A tryptophan, set in a helix among acidic residues, marked the binding site on the toxin HigB-2 from Pirellulaceae. The starting design, a 63-residue minibinder, reached this tryptophan, paired a strand with a target strand and laid a helix against a hydrophobic patch. Every structure and binding effect described here was computed, not measured.

Target sequence: MDGDELLYFVYLDEFQDDWKSIYSDDSDELSLWALEMLIMSDPEGPPIVAGTGGLRKVRFAIAESDQGKSGGVRVCYAYFAEYHIILMMMAYPKNRKDNLSANDKAGIKKYLAITEKWLEQKSRRKPRG

Starting binder: SLSPALIALLLALDPGGVVKLKLKKSKKKKRAGKPVEVYEFEVEDKNGNVFNIILRVYPRDKR

Predicted complex (target, then binder):
């Protein structure tokens, strides 16, 4: 980026609902800020979940448990590096949802492919012959 | 270019077509010396289904 670099965290309804179910008392968004700092430090560090076409998982814990190790919460996001967009897709406590189903993964893959196609079309003015 | 409004529109992915995009809130915040802009959009399709999208936008500067 041309010295005017921005990074966009995008929160769809599902993630917003997930977050409220986990951090119901986050009135000043402190937990969300901490998550964003974690992800921004290395957005490509977590490996992509196989079969999803770009979903990454990170472990997250803050304030209430003050854990310095693995987590209270798993957060799933996709990173569109060319567009500087971090799409926040879901969050859940570690004692829930060990694996995405094959149907979940296929749906995520389709969604991420459609999203990237739209981003490319609207941002680049693609020169297709 | 990719404005917050355009990003909200693209990520709504409404197959029925977006008939309204509404910026509900826009706020600048600062935490630990790092600014963030927060945008809340409402997207409505032709059937009246409503999606809510929040963007939180940071400069890449890691001061």
């Amino acid at each position: 980026m041309d010295g005017d670099e921005l990074l966009y965290f995008v929160y769809l309804d599902e993630f917003q609902d997930d977050w409220k179910s986990i951090y119901s008392d986050d009135s000043d968004e402190l937990s969300l800020w901490a998550l964003e700092m974690l992800i921004m430090s290395d957005p490509e560090g977590p490996p992509i979940v196989a079969g999803t076409g770009g979903l990454r998982k990170v472990r997250f814990a803050i304030a209430e448990s003050d854990q310095g190790k693995s987590g209270g919460v798993r957060v799933c996001y996709a990173y569109f590096a060319e567009y500087h967009i971090i799409l926040m897709m879901m969050a859940y406590p570690k004692n829930r949802k060990d694996n995405l189903s094959a149907n979940d993964k296929a749906g995520i893959k389709k969604y991420l492919a459609i999203t990237e196609k739209w981003l490319e079309q609207k941002s680049r003015r693609k020169p297709r012959g | 270019s990719l404005s917050p409004a355009l990003i909200a529109l693209l990520l709504a992915l409404d197959p029925g077509g977006v008939v309204k995009l509404k910026l509900k809130k826009s706020k600048k915040k600062k935490r630990a010396g790092k600014p963030v802009e927060v945008y809340e959009f409402e997207v409505e399709d032709k059937n009246g289904n409503v999606f809510n999208i929040i963007l939180r936008v940071y400069p890449r500067d890691k001061r």

Each round made substitutions in the reference, the best binder up to that point.

## Round 1: L55K

L55K replaced a leucine in the binder's third strand that rested against target V10. The substitution was predicted to reduce affinity sharply. No reliable complex emerged, probably because a charged side chain suited this nonpolar surface poorly. The starting design remained the reference.

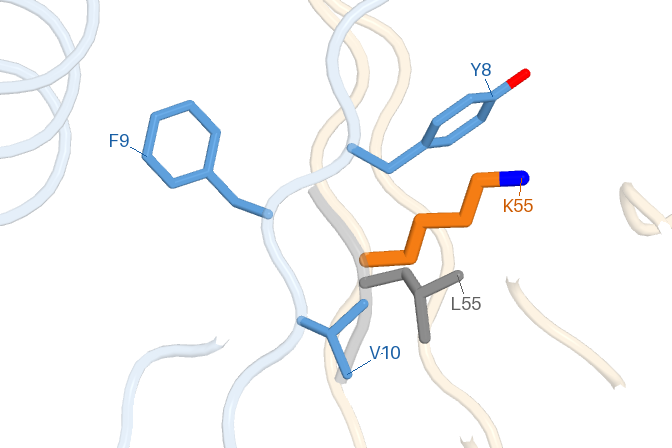
Binder L55K near target Y8, F9 and V10, with the old side chain gray, the new one orange and target residues blue. Each close-up shows one of several predicted models, with close polar atoms joined by dashes; the discussion ignores those that don't recur across predictions.

## Round 2: A32V, K34R, N52F, L55A

Binder A32, K34 and L55 touched target W33, M37 and V10, respectively, while N52 hydrogen-bonded to target D13 and Q16. With all four substituted, engagement likely faded, and the reference stayed.

The binder shifted. V32 still met W33, but R34 and A55 only grazed the target, and F52 kept just a backbone bond to Q16. Thinner contact along the third strand may have contributed.

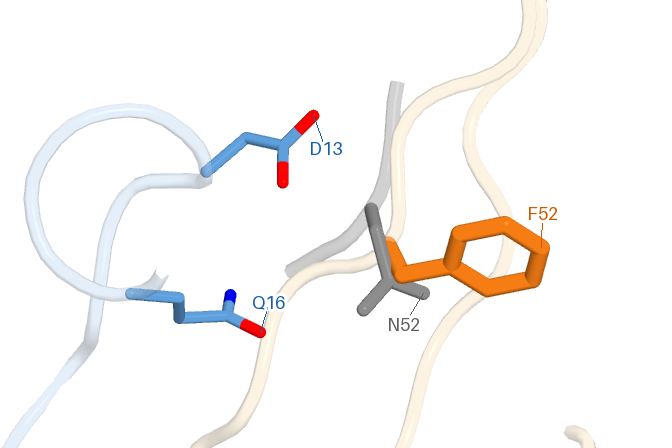
Binder N52F beside target D13 and Q16.

## Round 3: L2Y, L11Y, I54F, R56W

Binder L2 bonded through its backbone to target Y8, L11 touched target V10, and I54 paired with target Y11. R56 paired with target F9 and formed salt bridges to target E29 and E36.

With these substitutions, the modelled hold loosened greatly, and they were dropped. The binder found no dependable position. Lost salt bridges and crowding by the aromatic rings were both plausible causes.

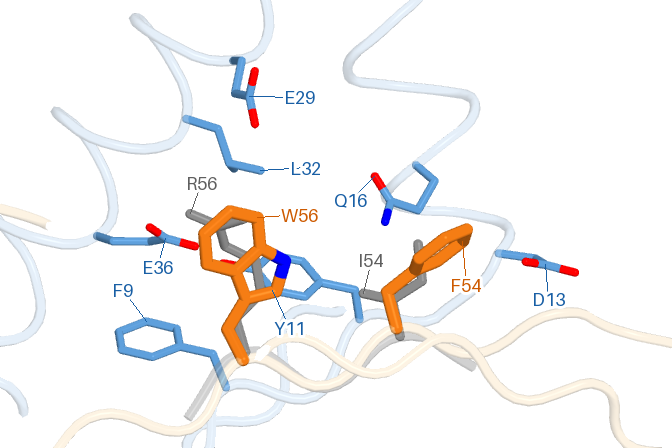
Binder R56W and I54F among target F9, Y11, D13, Q16, E29, L32 and E36.

## Round 4: L11A, R31N, I54K, Y58D

Besides L11 and I54, this round changed binder R31, which met target D28 and W33, and Y58, which lay against target F9, M37 and M40 and hydrogen-bonded to E36.

The predicted interaction suffered badly, and the reference was kept. No convincing complex formed. Hydrophobic surface had been stripped from several places, and D58 would have brought a negative charge near target E36.

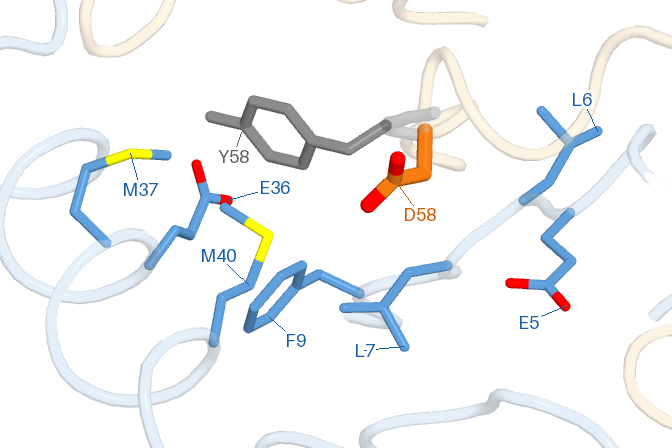
Binder Y58D, superimposed on the earlier pose, near target L7, F9, E36, M37 and M40.

## Round 5: L11F

Binder L11, in the helix, touched target V10 and bonded through its backbone to target Y111. Carrying L11F, the binder was improved in predicted binding and became the reference.

F11 retained V10 and also reached target F80, I85, L87 and T115. The larger ring apparently filled a hydrophobic pocket that leucine had only entered, a gain attributable to this substitution alone.

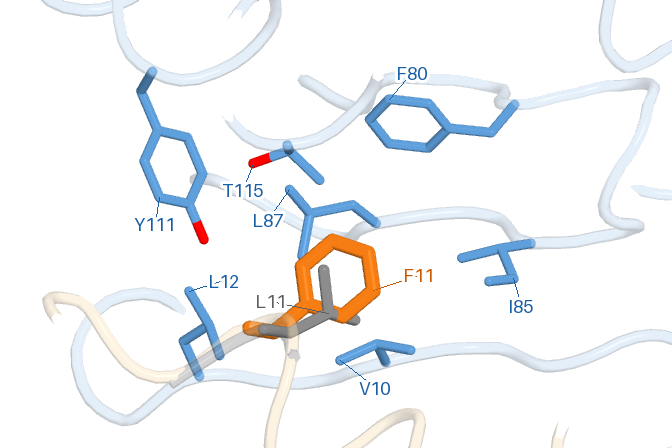
Binder L11F among target V10, L12, F80, I85, L87, Y111 and T115.

## Round 6: K34R, F51N, I54V, R60L

Binder K34 touched target M37, F51 grazed target D13, and I54 lay against target Y11 and Q16. R60 paired with target E5, hydrogen-bonded to D4 and H84, and contacted L6 and L7. Together, the substitutions were predicted to enhance affinity, and all were carried forward.

R34 and N51 behaved like their predecessors. V54 kept the backbone pairing with less packing, while L60 kept both pairing and packing without the bonds to D4 and H84. These contacts did not explain the gain.

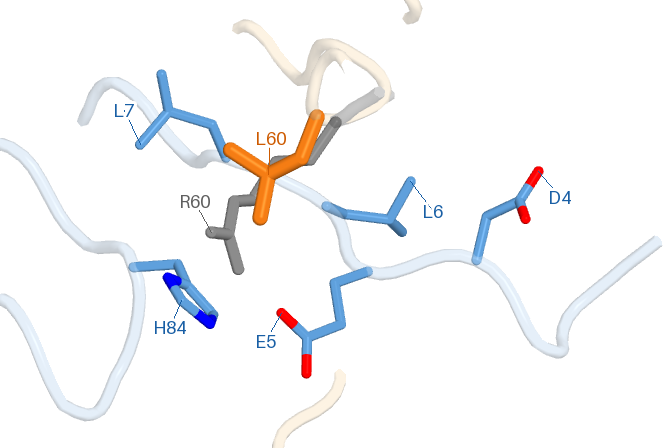
Binder R60L beside target D4, E5, L6, L7 and H84.

## Round 7: P4L, L6M, K29M, Y58V

Binder P4 brushed target Y8, L6 touched target K122, K29 formed a salt bridge to target E29, and Y58 lay between the target's strand and helix. The variant's engagement likely weakened, so it was set aside.

L4 and M6 made no lasting contact, and M29 touched E29 without a compensating charge. V58 kept its backbone pairing but lost target E36 and M37. Losing polar interactions with both glutamates was a likely cost.

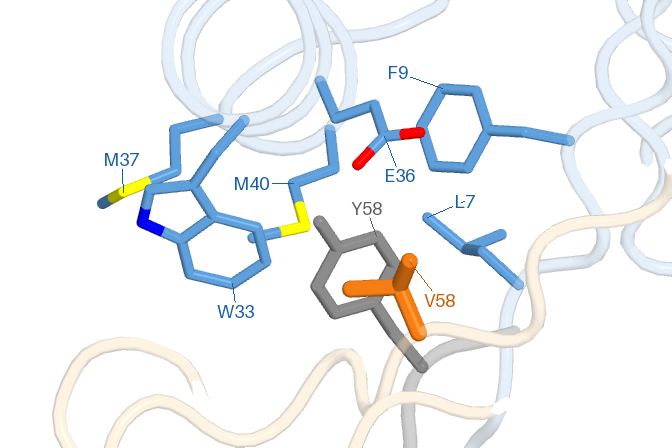
Binder Y58V among target L7, F9, W33, E36, M37 and M40.

## Round 8: L2D, L10A, F11K, K29M

Binder L2 now touched target Y83, and L10 met target W118, L119 and K122. F11 occupied its pocket, and K29 held its salt bridge. With these substitutions, the computed hold loosened, and the reference stood.

The binder moved, leaving D2, A10 and K11 without stable contacts, while M29 merely touched target E29. The helix had probably lost the nonpolar side chains that seated it.

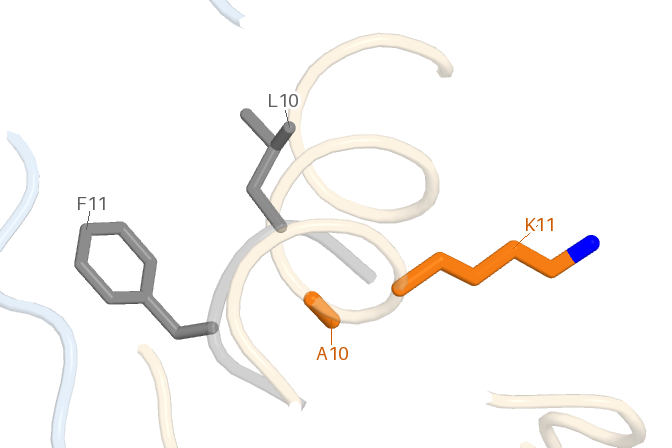
Binder F11K and L10A in superimposed poses, with no target residue near enough to draw.

## Round 9: D61N

Binder D61, near the C terminus, had no regular contact with the target. The predicted interaction was essentially unaffected by D61N, which was not adopted. N61 also stayed clear, suggesting that this charge mattered little.

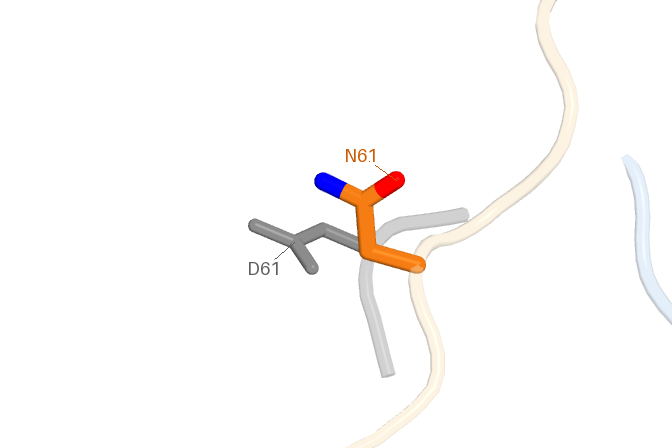
Binder D61N, with no target residue close enough to draw.

## Round 10: K22E

Binder K22, in the first strand, likewise lacked a steady target contact. Carrying K22E, the binder was impaired in predicted binding, and the reference stayed.

E22 made no contact either, yet the helix contacts rearranged, with binder I7 leaving target Y8 and I85. An indirect effect of charge reversal was possible, but the local contacts offered no explanation.

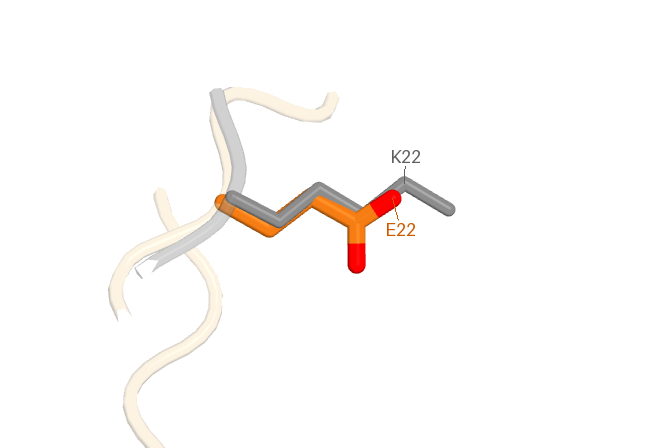
Binder K22E, with no target residue within drawing distance.

## Round 11: F11H, V57A, P59F, K62R

Binder F11 filled the pocket, V57 touched target L6 and Y8, P59 grazed target E5 and L6, and K62 had no steady partner. The set was predicted to reduce affinity and was discarded.

In a shifted pose, H11 only brushed target W118. A57 lost L6, which F59 now touched, and R62 skimmed target M1. Histidine, though aromatic, may have been too polar for the pocket.

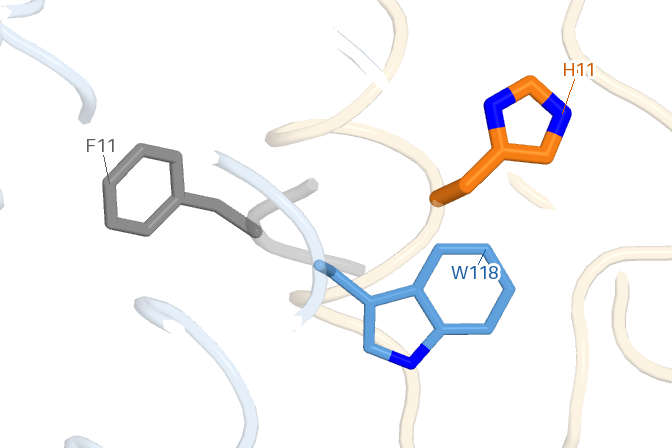
Binder F11H in superimposed poses, beside target W118.

## Round 12: R31Q, L55Y, R56I, L60A

Binder R31 met target D28, L30 and W33, L55 touched target V10, R56 bridged target E29 and E36, and L60 lay against target L6, L7 and H84. Engagement likely fell steeply, leaving the reference in place.

No credible pose was found. Removal of R56 was again a suspect, although a bulky Y55 could also have disturbed the strand pairing.

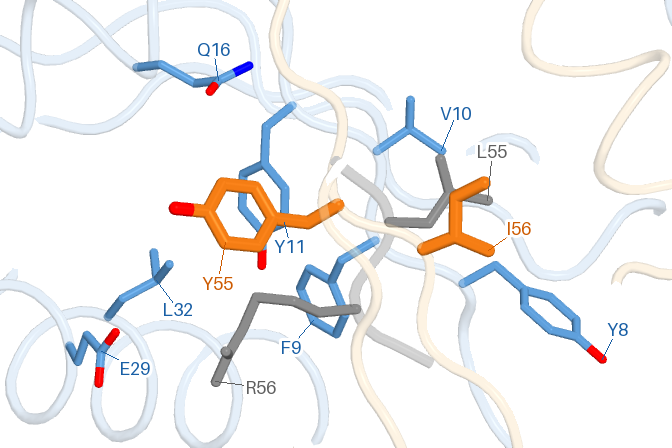
Binder R56I and L55Y near target Y8, F9, V10, Y11, Q16, E29 and L32.

## Round 13: R31Y

Binder R31 hydrogen-bonded to the backbone of target D28 and lay against target L30 and W33. With R31Y, the modelled hold loosened, and arginine was retained.

Y31 kept W33 and bonded to target E29, but the binder shifted and its I7 lost target Y8 and I85. Accommodating the rigid ring may have unsettled the distant helix.

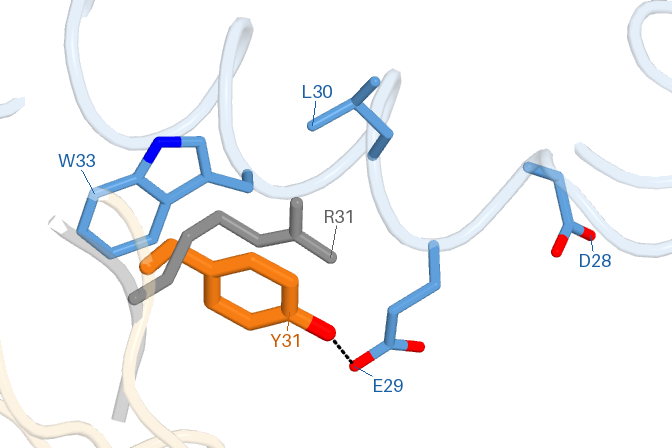
Binder R31Y beside target D28, E29, L30 and W33.

## Round 14: L13P, K29R, L55V, D61N

Binder L13 and D61 had no steady contacts, K29 bridged to target E29, and L55 touched target V10. The predicted interaction benefited, and this variant became the reference.

R29 kept the salt bridge and added a hydrogen bond to the backbone of target D28, while binder K27 also reached E29. V55 now met target Y8, and binder I7 gained V10. P13 and N61 remained out of contact. Better pairing with the acidic loop was a plausible cause, though no substitution could be credited individually.

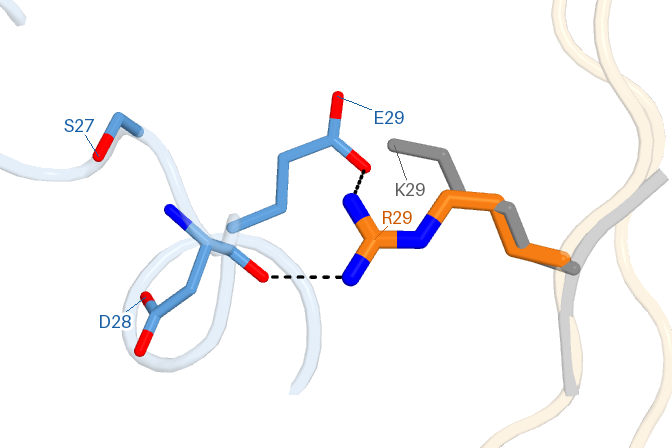
Binder K29R beside target S27, D28 and E29.

## Round 15: L10I, F11E, V55L, R56E

Binder L10 and F11 sat in the hydrophobic patch, V55 touched target Y8, and R56 bridged the target glutamates. Carrying these substitutions, the binder was severely impaired in predicted binding, and none was kept.

No reliable complex remained. E11 would have buried a charge in the pocket, and E56 would have faced like charges, either of which might have sufficed.

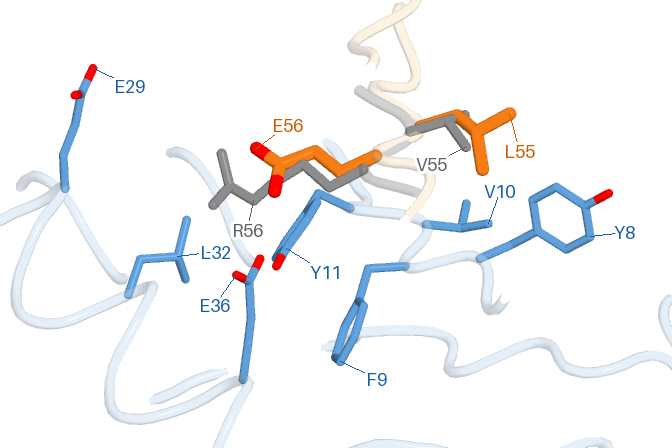
Binder R56E and V55L near target Y8, F9, V10, Y11, E29, L32 and E36.

## Round 16: R31I

Binder R31 still contacted target D28, L30 and W33. R31I was predicted to roughly preserve affinity, and the reference was unchanged.

I31 touched only W33, so the hydrogen bond to D28 appeared dispensable here. This suggested that tyrosine's earlier penalty had come from its shape more than from the missing arginine.

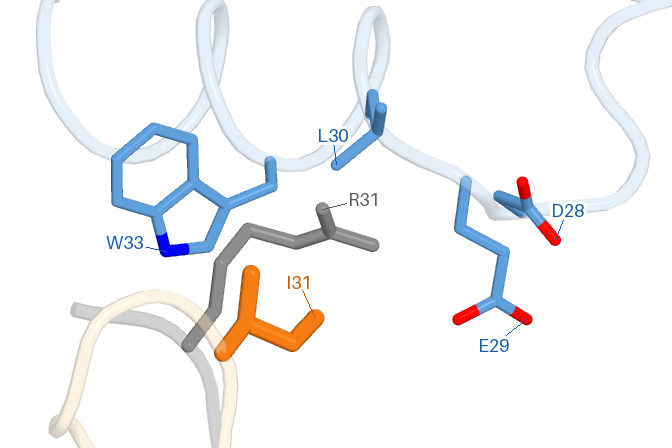
Binder R31I beside target D28, E29, L30 and W33.

## Round 17: R29Y, R31V, V55H, Y58M

Binder R29 and R31 bonded to the target's acidic loop, V55 touched target Y8, and Y58 hydrogen-bonded to target E36. Engagement likely faded greatly, and the variant was dropped.

Y29 hydrogen-bonded to target E29, but the salt bridges from binder positions 27 and 29 vanished. V31 kept target W33, and H55 met target V10. M58 retained target F9 and M40 while losing E36 and M37. These losses probably compounded one another.

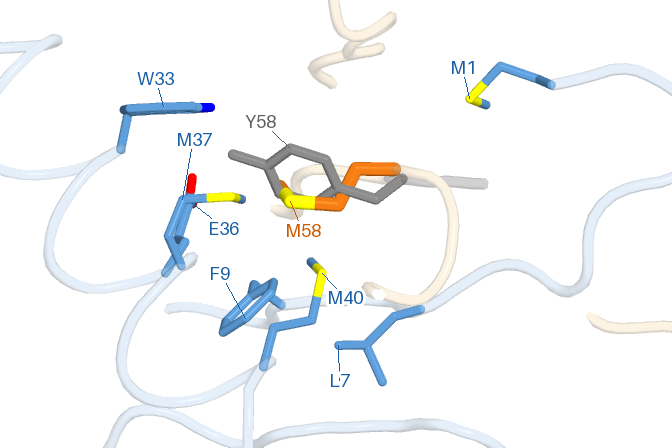
Binder Y58M among target M1, L7, F9, W33, E36, M37 and M40.

## Round 18: A32D

Binder A32, in a loop, rested on target W33. With A32D, the computed hold was about the same, and alanine stayed. D32 also touched W33, perhaps because its charge could remain exposed to solvent.

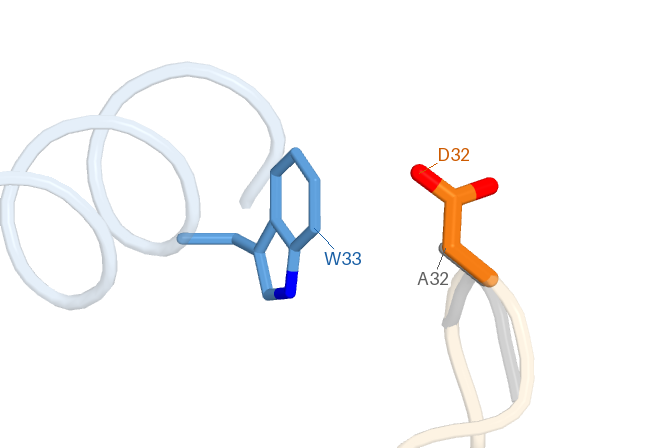
Binder A32D beside target W33.

## Round 19: I7L, G16E, R29N, L60Y

Binder I7 touched target Y8, V10 and I85, and G16 grazed target W118. R29 bonded to target D28 and E29, while L60 met target E5, L6 and H84. The predicted interaction suffered, and the reference was retained.

L7 kept the same partners, E16 lay against W118, and Y60 exchanged H84 for target L7. N29 scarcely reached E29, and neighboring binder K27 and R31 lost their bonds to the acidic loop, the likeliest source of the decline.

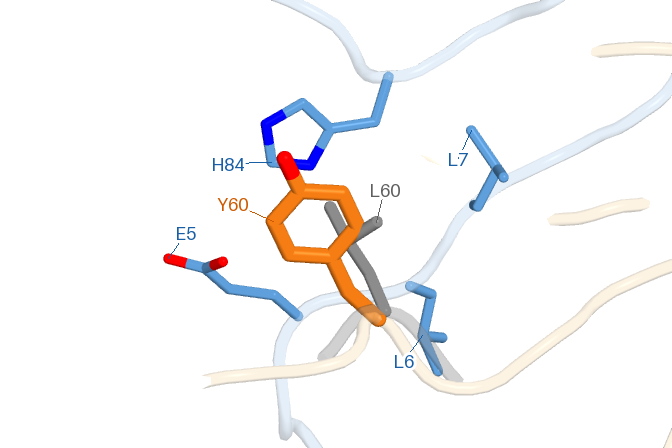
Binder L60Y beside target E5, L6, L7 and H84.

## The final design

The best design came from round 14 and was predicted to bind far better than the start, with a confidently modelled interface. It carried L11F, L13P, K29R, K34R, F51N, I54V, L55V, R60L and D61N.

Final binder: SLSPALIALLFAPDPGGVVKLKLKKSKKRKRAGRPVEVYEFEVEDKNGNVNNIVVRVYPLNKR

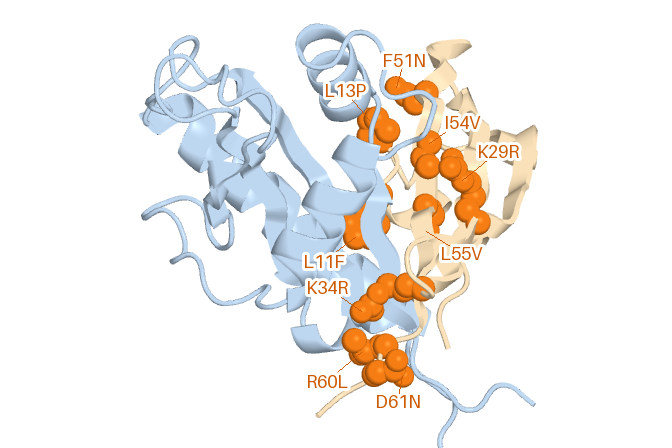
The final complex, with the target pale blue, the binder pale orange and side chains that differ from the start as orange spheres.

The predictions favored a binder whose positions 54, 56, 58 and 60 paired backbone to backbone with target Y11, F9, L7 and E5. Along this strand, the best design placed valines at 55 and 57, arginine at 56 between target E29 and E36, and tyrosine at 58 against target E36, M37 and M40. In the helix, phenylalanine at 11 was the clearest single gain, flanked by nonpolar I7 and L10. Basic residues at 27 and 29 suited the acidic loop, whereas positions 31 and 32 allowed some variety against target W33.

The predictions disfavored lysine at 55, tyrosine at 31 and glutamate at 22. Polar residues at 11, uncharged residues at 29 and replacements of R56 or Y58 also accompanied weaker predicted binding, although these were tested only alongside other substitutions.